# Replacing residues in a minibinder against a GyrI-like protein

The target was a GyrI-like domain-containing protein from Bacillaceae: MITRNIKVKKIGELKLIGIRVVCPGDQYIIEIPKAASKLKERVHEIKDLINKQIQLGAFIAEDTTGDLDGYWVGMEVEKIEVIPPGMVSLTIPPQTYVSSFYQGTNHGIRDAYRDMHEWAEINGYARRRDLWHLEKFYRFDSGEQVEVELLDTVESK

The starting design was a 77-residue minibinder: MTFAEIFEEMVESGNDDFDELYERLLAAARTPEARARLEELAAFFDQAQPYAFIIMSSRNGRDWLRKVLREIDELDQ

Structure prediction before any mutation:
Amino acid sequence: MITRNIKVKKIGELKLIGIRVVCPGDQYIIEIPKAASKLKERVHEIKDLINKQIQLGAFIAEDTTGDLDGYWVGMEVEKIEVIPPGMVSLTIPPQTYVSSFYQGTNHGIRDAYRDMHEWAEINGYARRRDLWHLEKFYRFDSGEQVEVELLDTVESK
Amino acid sequence: MTFAEIFEEMVESGNDDFDELYERLLAAARTPEARARLEELAAFFDQAQPYAFIIMSSRNGRDWLRKVLREIDELDQ
């Protein structure tokens, strides 16, 4: 068995401006890419961007209620001052993550998650499904090619 | 165990891996009709990548999956 290049990262506070997606579960496959495309078209409206080439996905992987439900597609900003119409902000506290970078087709992401979760278990990192999970997209287009950092939140050792 | 019960057991254990769920569901299936619907569900998750994780892990995703699995349980009589 070949160990993948998976590592642990601590990331400080993240401030996002973007679009929150809440929909029936089978509709995420339609609504998330729609929100991502809309955000890309409107990126020029967002001030203080850290990197306009990177979109982040964020969600909590445990049952949630109210304002914590859904999937956020967002852009990282240095500060949240002005929120464009139809957008929301999200502040993610400092967290510890197991990180796996994946490059390939969309069809390989499920295997990448399985490998990452197995690595975390073998290495004694307990997943925090009640905290923010992140996906950091360096490339995501309609051609099904993706470059993404998967960031699974874990207990600090 | 019903398909819905198998799913709830995985949710309680914090296991959000669709492929493990699918293996357990296929192993429990008793009728060809239920197996055919489980194969359709697997095809949906293949099409749903990269979003399979949010579907397995979110409240709205789990609610939808509960509904689907109850429907498939009815075919496994």
């Amino acid at each position: 068995m070949i160990t993948r290049n998976i590592k642990v990262k601590k990331i400080g506070e993240l401030k996002l401006i973007g679009i929150r997606v809440v929909c029936p579960g089978d509709q995420y496959i339609i609504e998330i890419p729609k929100a991502a495309s809309k955000l890309k078209e409107r990126v020029h409206e967002i001030k203080d961007l850290i990197n306009k080439q990177i979109q982040l996905g964020a969600f909590i992987a445990e049952d949630t209620t109210g304002d914590l439900d859904g999937y956020w597609v967002g852009m990282e900003v240095e500060k949240i001052e002005v929120i464009p119409p139809g957008m929301v902000s999200l502040t993610i506290p400092p967290q510890t993550y197991v990180s796996s970078f994946y490059q390939g087709t969309n069809h390989g992401i499920r295997d990448a998650y399985r490998d990452m979760h197995e690595w975390a278990e073998i290495n004694g990192y307990a997943r925090r499904r009640d905290l923010w999970h992140l996906e950091k997209f360096y490339r995501f287009d309609s051609g099904e090619q993706v470059e993404v950092e998967l960031l699974d939140t874990v207990e600090s050792k | 165990m019903t398909f819905a019960e198998i799913f709830e057991e995985m949710v309680e254990s914090g296991n959000d891996d669709f492929d493990e769920l699918y293996e357990r569901l296929l192993a429990a299936a008793r009728t060809p009709e239920a197996r055919a619907r489980l194969e359709e569900l697997a095809a949906f998750f293949d099409q749903a990548q990269p979003y399979a994780f949010i579907i397995m892990s979110s409240r709205n995703g789990r609610d939808w999956l509960r509904k689907v699995l109850r429907e498939i349980d009815e075919l496994d009589q």

Every structure and outcome here reflects a computed view of the interface, and none is a laboratory result.

The target's site combined hydrophobic residues, including Tyr28, Ile29, Phe59, Tyr71, Ile109 and Phe140, with the basic Arg110, Arg114, Arg127 and Arg129. The binder laid its fourth helix across the hydrophobic surface, flanked by its third and fifth helices. Its aspartates at positions 16, 17, 19 and 46 met the arginines.

## Trial 1: Phe53 to Gly

Phe53, in the binder's fourth helix, rested against the target's Phe59, Tyr113, His117 and His133. With glycine installed, the design was predicted to be a roughly equivalent binder, and the starting design stayed.

Gly53 only grazed the target's Phe59. Losing a whole ring at so little cost suggests that phenylalanine contributed less than its contacts implied.

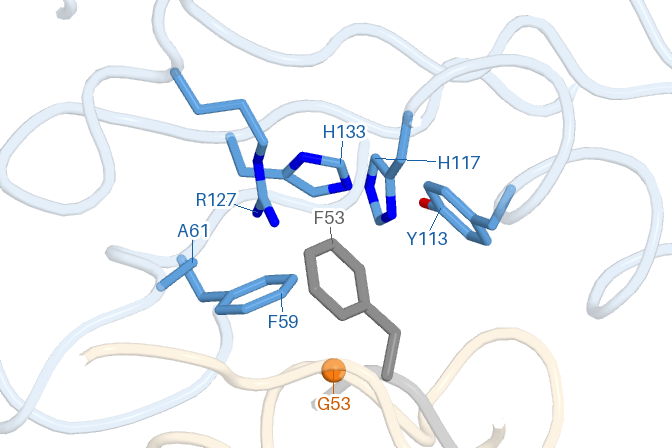
Phe53 to Gly, with the old side chain gray, the replacement orange, and target residues including Phe59, Tyr113 and His133 blue. The close-ups each come from a single predicted structure, whose polar contacts are dashed; some don't hold up in repeat predictions, and the text doesn't count them.

## Trial 2: Phe53 to Arg

The same binder ring, beside the target's Phe59 and Tyr113, next gave way to arginine. As I read the prediction, this was a gain for binding, and Arg53 was carried forward.

Arginine kept those aromatic neighbours, hydrogen-bonded to the target's Tyr113 and formed a salt bridge with its Asp152. A long side chain with a charged tip probably suited this partly polar pocket, despite the target's Arg127 nearby.

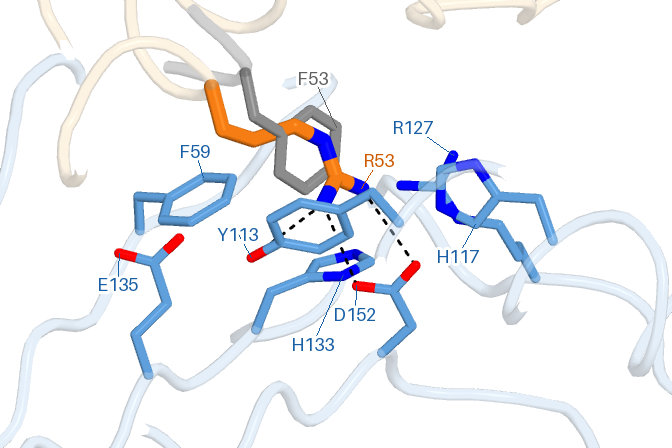
Phe53 to Arg, with the target's Phe59, Tyr113, Arg127 and Asp152.

## Trial 3: Asn60 to Gln

Asn60, in the binder's fifth helix, touched the target's Cys23 and hydrogen-bonded to its backbone, while its own backbone bonded to the target's Asp69. In predicted binding, glutamine made the binder inferior to the best design so far.

Gln60 engaged Asp69 but let go of Cys23. The extra methylene likely carried the amide past its backbone partner, and Asn60 stayed.

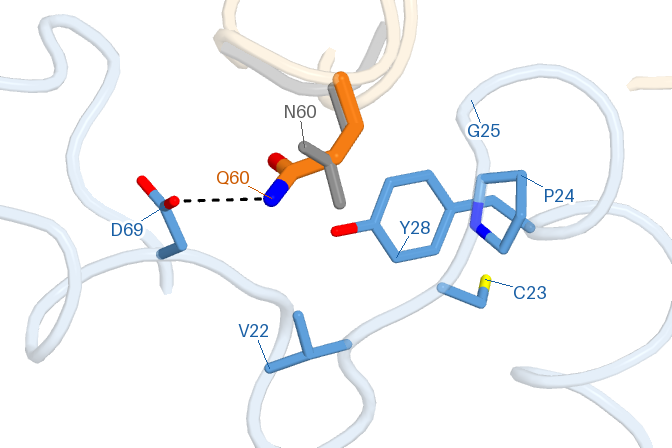
Asn60 to Gln, with the target's Cys23 and Asp69.

## Trial 4: Asp16 to Glu

Asp16, in the loop after the binder's first helix, formed a salt bridge with the target's Arg127. Binding-wise, the glutamate variant was modelled as essentially unchanged, and it was not kept.

Glu16 reached the target's Arg129 as well, but the binder's Gly14 lost a backbone hydrogen bond to that arginine. The changes may have cancelled out.

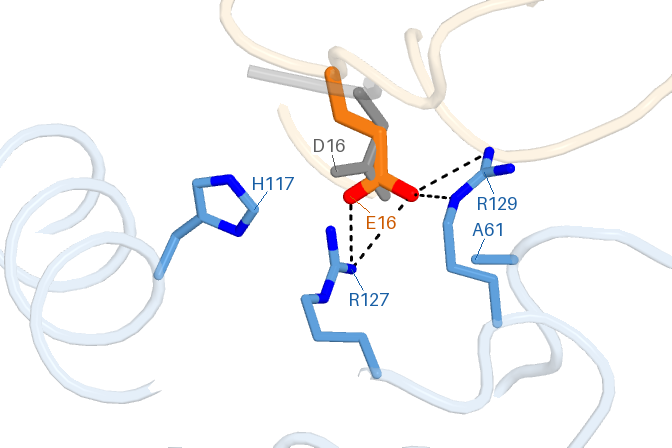
Asp16 to Glu, with the target's Arg127 and Arg129.

## Trial 5: Arg59 to Ala

Arg59, in the binder's fifth helix, hydrogen-bonded to the backbone of the target's Thr64. It also lay against the target's Asp69, bonding to it through its own backbone. With alanine installed, the design was expected to be an inferior binder and was dropped.

Only the backbone bond to Asp69 survived, suggesting that the side chain's contacts had been useful.

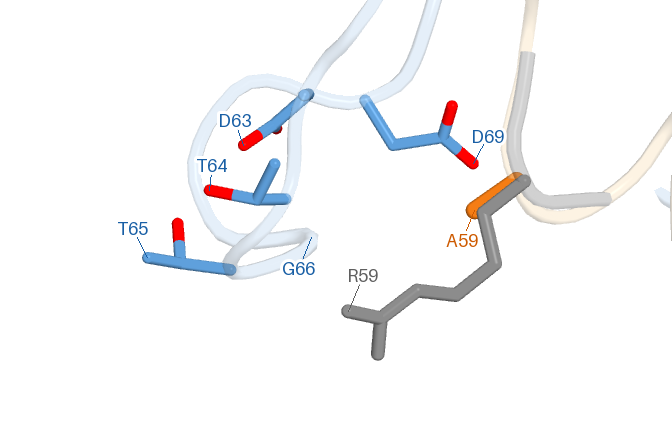
Arg59 to Ala, with the target's Thr64 and Asp69.

## Trial 6: Arg59 to Asn

Asparagine then replaced the binder's Arg59, beside the target's Thr64 and Asp69. I read this as a predicted gain for binding, and Asn59 joined Arg53 in the best design so far.

Asn59 preserved the contacts with Asp69 and hydrogen-bonded to the target's backbone at Asp63 instead of Thr64. A short amide apparently fitted this loop well, even without a charge to complement its acids.

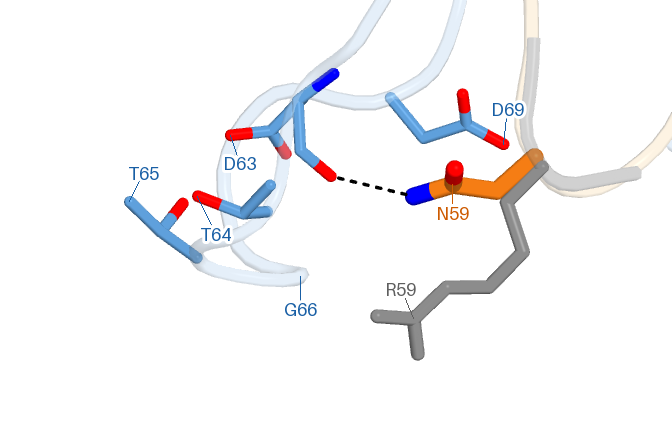
Arg59 to Asn, with the target's Asp63, Thr64 and Asp69.

## Trial 7: Gly14 to Tyr

Gly14, in the binder's first loop, made a backbone hydrogen bond to the target's Arg129. In computed binding, tyrosine left the binder behind the best design so far, so glycine stayed.

Tyr14 kept the bond and also leaned on Arg129, so the contacts do not explain the loss. The loop may prefer a backbone shape that glycine adopts more easily.

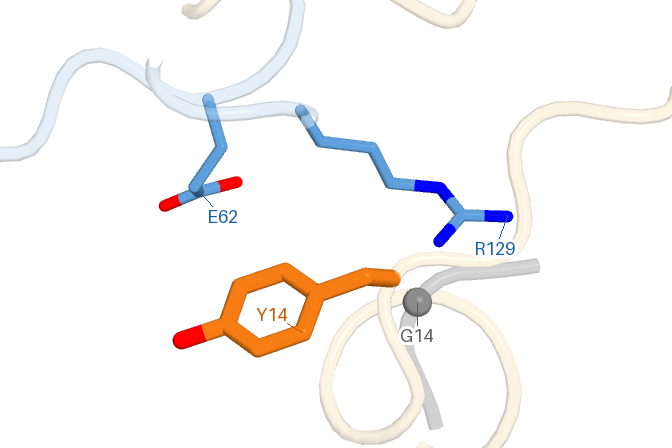
Gly14 to Tyr, with the target's Glu62 and Arg129.

## Trial 8: Val11 to Lys and Gln49 to His

The binder's Val11, in the first helix, had no consistent target partner, while its Gln49, just before the fourth helix, touched the target's Asn106. Predicted binding was impaired in the double variant, which was set aside.

Lys11 brushed the target's Arg129, and His49 met its Asn106 and His107. Among other shifts, the binder's Gly14 lost its bond to Arg129. Lysine near arginine may have been unfavorable, but neither replacement was tested alone.

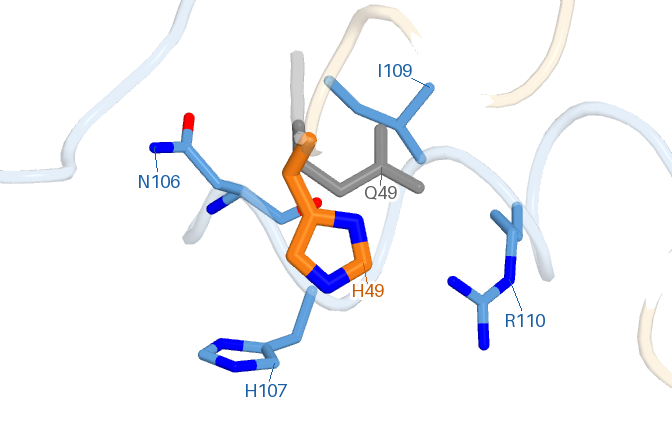
Gln49 to His, with the target's Asn106, His107 and Arg110.

## Trial 9: Tyr51 to Asn

Tyr51, in the binder's fourth helix, sat among the target's Ile32, Pro33, Tyr71 and Phe137. With asparagine installed, the design was predicted to bind about equally well, and tyrosine stayed.

Asn51 retained only Ile32, while the binder's Gln49 gained contact with the target's Arg110. As with Phe53, a well-surrounded ring seemed dispensable.

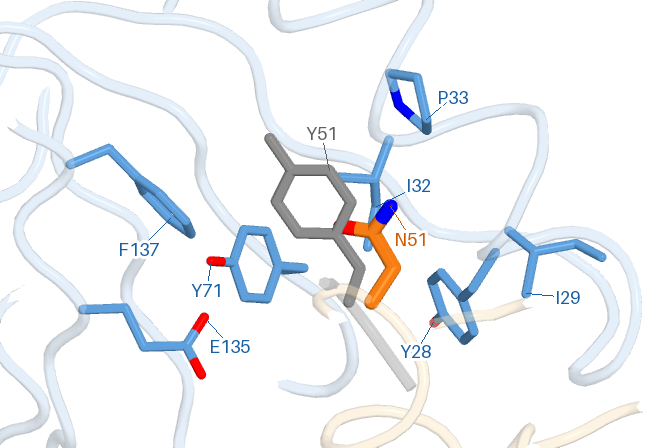
Tyr51 to Asn, with the target's Ile32, Pro33, Tyr71 and Phe137.

## Trial 10: Asn59 to Gln

The binder's Asn59 bonded to the backbone of the target's Asp63 and nestled against its Asp69. Going by the prediction, glutamine was a large loss for binding, and it was discarded.

Gln59 bonded to the target's Thr64 backbone instead and no longer rested against Asp69, though its backbone bond there remained. Alanine had also lost that close fit, whereas arginine and asparagine had it, so it may matter. The size of the loss is harder to explain.

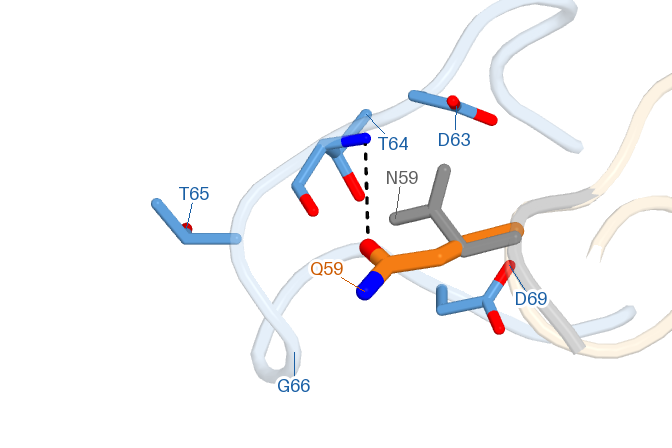
Asn59 to Gln, with the target's Asp63, Thr64 and Asp69.

## Trial 11: Phe44 to Leu

Phe44, in the binder's third helix, lay against the target's Asp26 and Ile29. In modelled binding, leucine put the binder on par with the best design so far, and it was not adopted.

Leu44 merely skimmed Ile29, with no compensating contacts elsewhere. This patch probably contributed little.

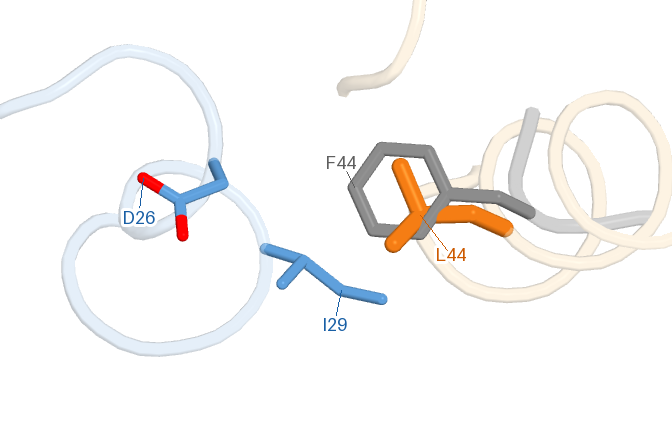
Phe44 to Leu, with the target's Asp26 and Ile29.

## Trial 12: Arg53 to Ala

The binder's Arg53 touched the target's Phe59, hydrogen-bonded to its Tyr113 and paired with its Asp152. Binding-wise, the alanine variant was predicted to be impaired, so arginine remained.

Ala53 still touched Tyr113 but lost the rest. That supports the idea that arginine's advantage came from its polar tip.

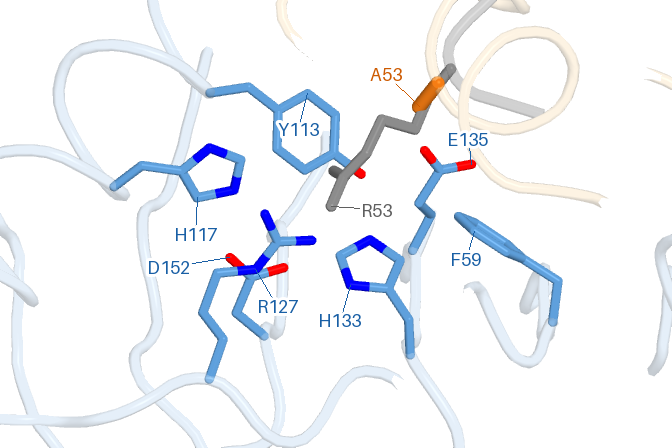
Arg53 to Ala, with the target's Phe59, Tyr113 and Asp152.

## Trial 13: Arg53 to Gln

This replacement put a neutral amide where the binder's Arg53 met the target's Phe59, Tyr113 and Asp152. With glutamine installed, the design was computed to be an inferior binder and was not kept.

Gln53 lay against both aromatic rings but made neither the hydrogen bond nor the salt bridge. Taken together, the variants at this position suggest that those polar bonds mattered more than filling the space.

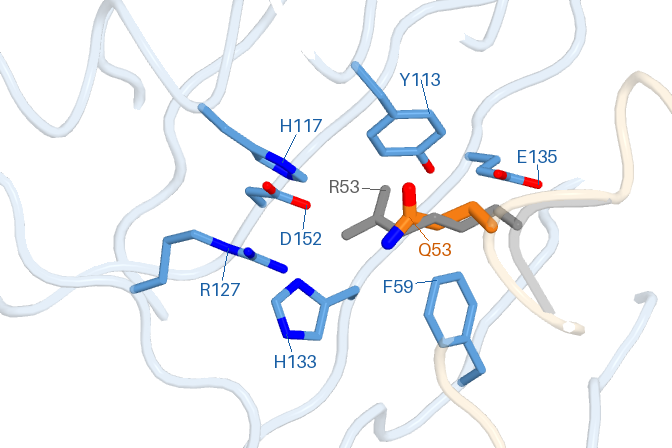
Arg53 to Gln, with the target's Phe59, Tyr113 and Asp152.

## Trial 14: Phe45 to Leu and Asp46 to Glu

In the binder's third helix, Phe45 lightly touched the target's Arg110, and Asp46 formed a salt bridge with it. As I see it, the pair was a predicted loss for binding, and neither replacement was retained.

Leu45 still grazed Arg110, while Glu46 kept the bridge and added a hydrogen bond to the target's His107. These contacts do not account for the result, and either replacement could have been responsible.

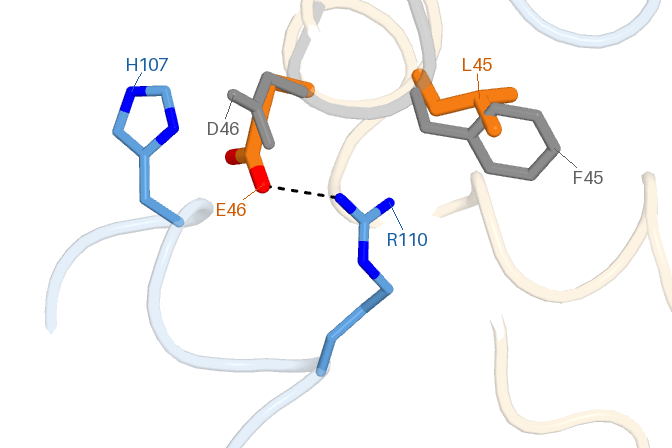
Phe45 to Leu and Asp46 to Glu, with the target's His107 and Arg110.

## Trial 15: Pro50 to Ile and Ser57 to Thr

In the binder's fourth helix, Pro50 touched the target's Asn106 and Phe137, and Ser57 touched the target's Phe59 and Ala61. In predicted binding, the pair made the binder superior to the best design so far, and both were carried forward.

Ile50 settled among the target's Ile109, Glu135, Phe137 and Phe140, while Thr57 kept only Ala61. The binder's Phe45 and Gln49 also regained hydrogen bonds to the target. Better filling of a largely hydrophobic patch is a plausible reason, but the credit belongs to the pair.

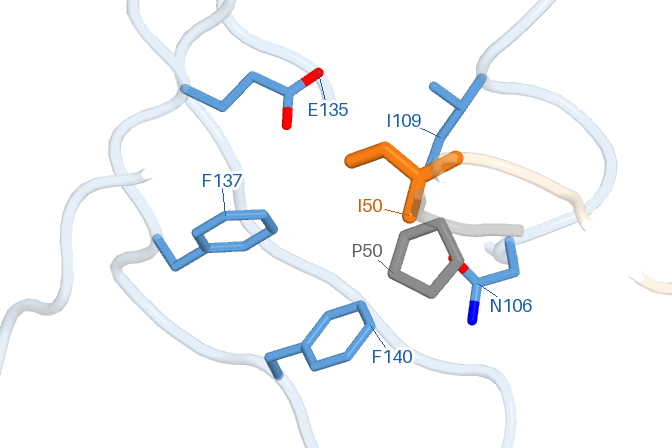
Pro50 to Ile, with the target's Ile109, Glu135, Phe137 and Phe140.

## Trial 16: Asp16 to Asn and Phe18 to Gly

The binder's Asp16 now formed salt bridges with the target's Arg127 and Arg129. Phe18, in the binder's second helix, brushed the target's Arg110. Predicted binding was severely impaired in this variant, which was rejected.

Asn16 made only glancing contact with the target's His117 and Arg127, and Gly18 had no lasting partner. The missing charge may have hurt, and glycine may have destabilized the helix, but the trial could not separate these effects.

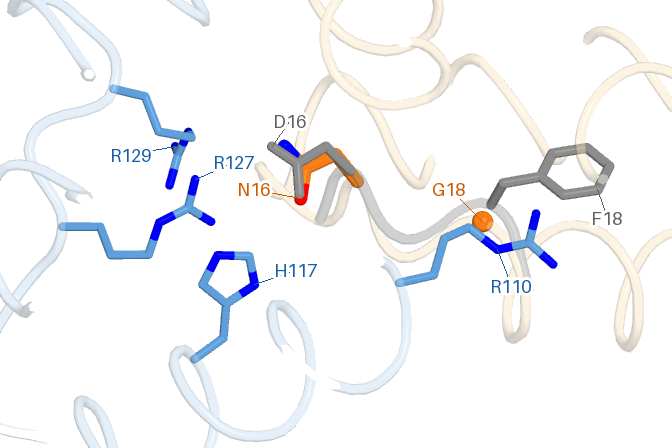
Asp16 to Asn and Phe18 to Gly, with the target's Arg110, Arg127 and Arg129.

## Trial 17: Asp17 to Pro

Asp17, in the binder's first loop, paired with the target's Arg114. With proline installed, the design was expected to be a weaker binder, so aspartate stayed.

Pro17 made no persistent target contact. The lost salt bridge may have mattered, although it had come and gone in earlier trials without tracking the outcome. Proline's rigid backbone could also have strained the loop.

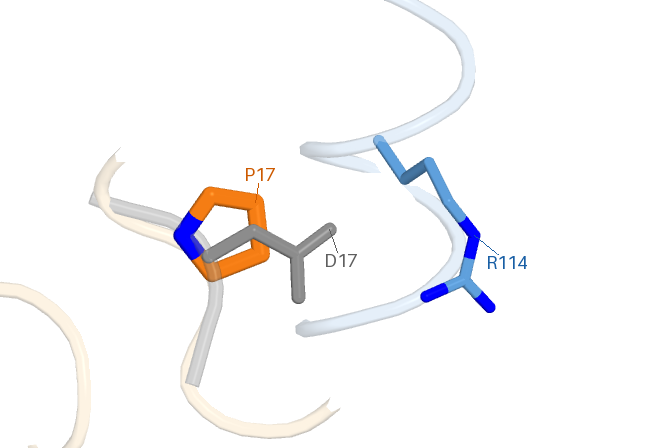
Asp17 to Pro, with the target's Arg114.

## Trial 18: Ser58 to Tyr

Ser58, between the binder's fourth and fifth helices, only skimmed the target's Tyr28 and Asp69. I read tyrosine as a large predicted loss for binding, and it was not kept.

Tyr58 pressed against the target's Tyr28, Asp69 and Gly70, and hydrogen-bonded to the Gly70 backbone. However, the binder's Ile55 lost Tyr28 and its Asn59 lost Asp69. The bulky ring probably gained its contacts by displacing its neighbours.

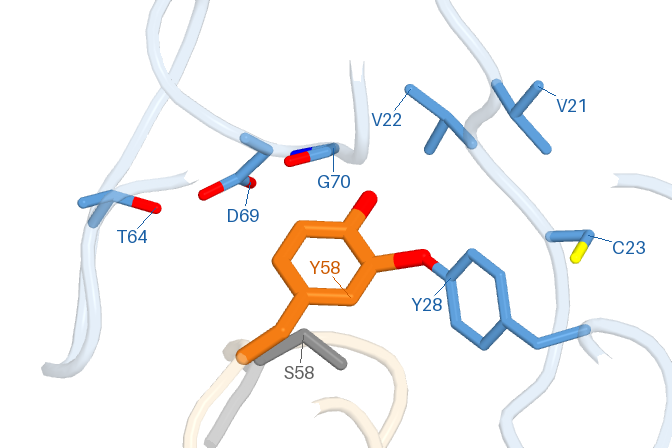
Ser58 to Tyr, with the target's Tyr28, Asp69 and Gly70.

## The final design

The overall best came from trial 15 and combined Phe53 to Arg, Arg59 to Asn, Pro50 to Ile and Ser57 to Thr. It was predicted to bind far better than the start, with a confidently modelled interface.

Its sequence was: MTFAEIFEEMVESGNDDFDELYERLLAAARTPEARARLEELAAFFDQAQIYARIIMTSNNGRDWLRKVLREIDELDQ

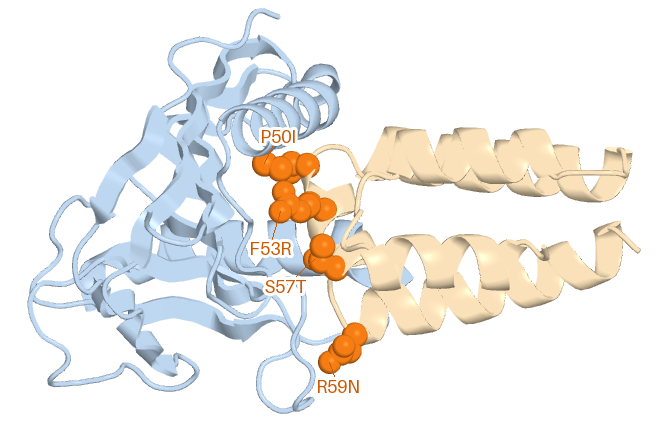
The final complex, with the target pale blue, the binder pale orange and the side chains that differ from the start as orange spheres.

## What this target wants from a binder

Along the binder's fourth helix, the predictions favor arginine at position 53, reaching past the target's Phe59 and Tyr113 to its Asp152. They also favor isoleucine at 50, against the target's Ile109, Phe137 and Phe140, together with threonine at 57. The binder's Ile54 and Ile55 covered more hydrophobic surface but were never varied, while its rings at 44 and 51 could each be replaced with little effect.

In the binder's fifth helix, the predictions favor short amides at 59 and 60, bonding to the target's backbone at Asp63 and Cys23. Opposite the target's arginines, they favor keeping the binder's Gly14 and its acidic loop, with aspartate or glutamate at 16 and aspartate at 17.

They argue against glutamine at binder positions 59 and 60, alanine at 59, proline at 17, and tyrosine at 14 or 58. Both tyrosines made new contacts yet lowered predicted binding, so a close fit with well-placed polar groups appears to count for more here than added bulk.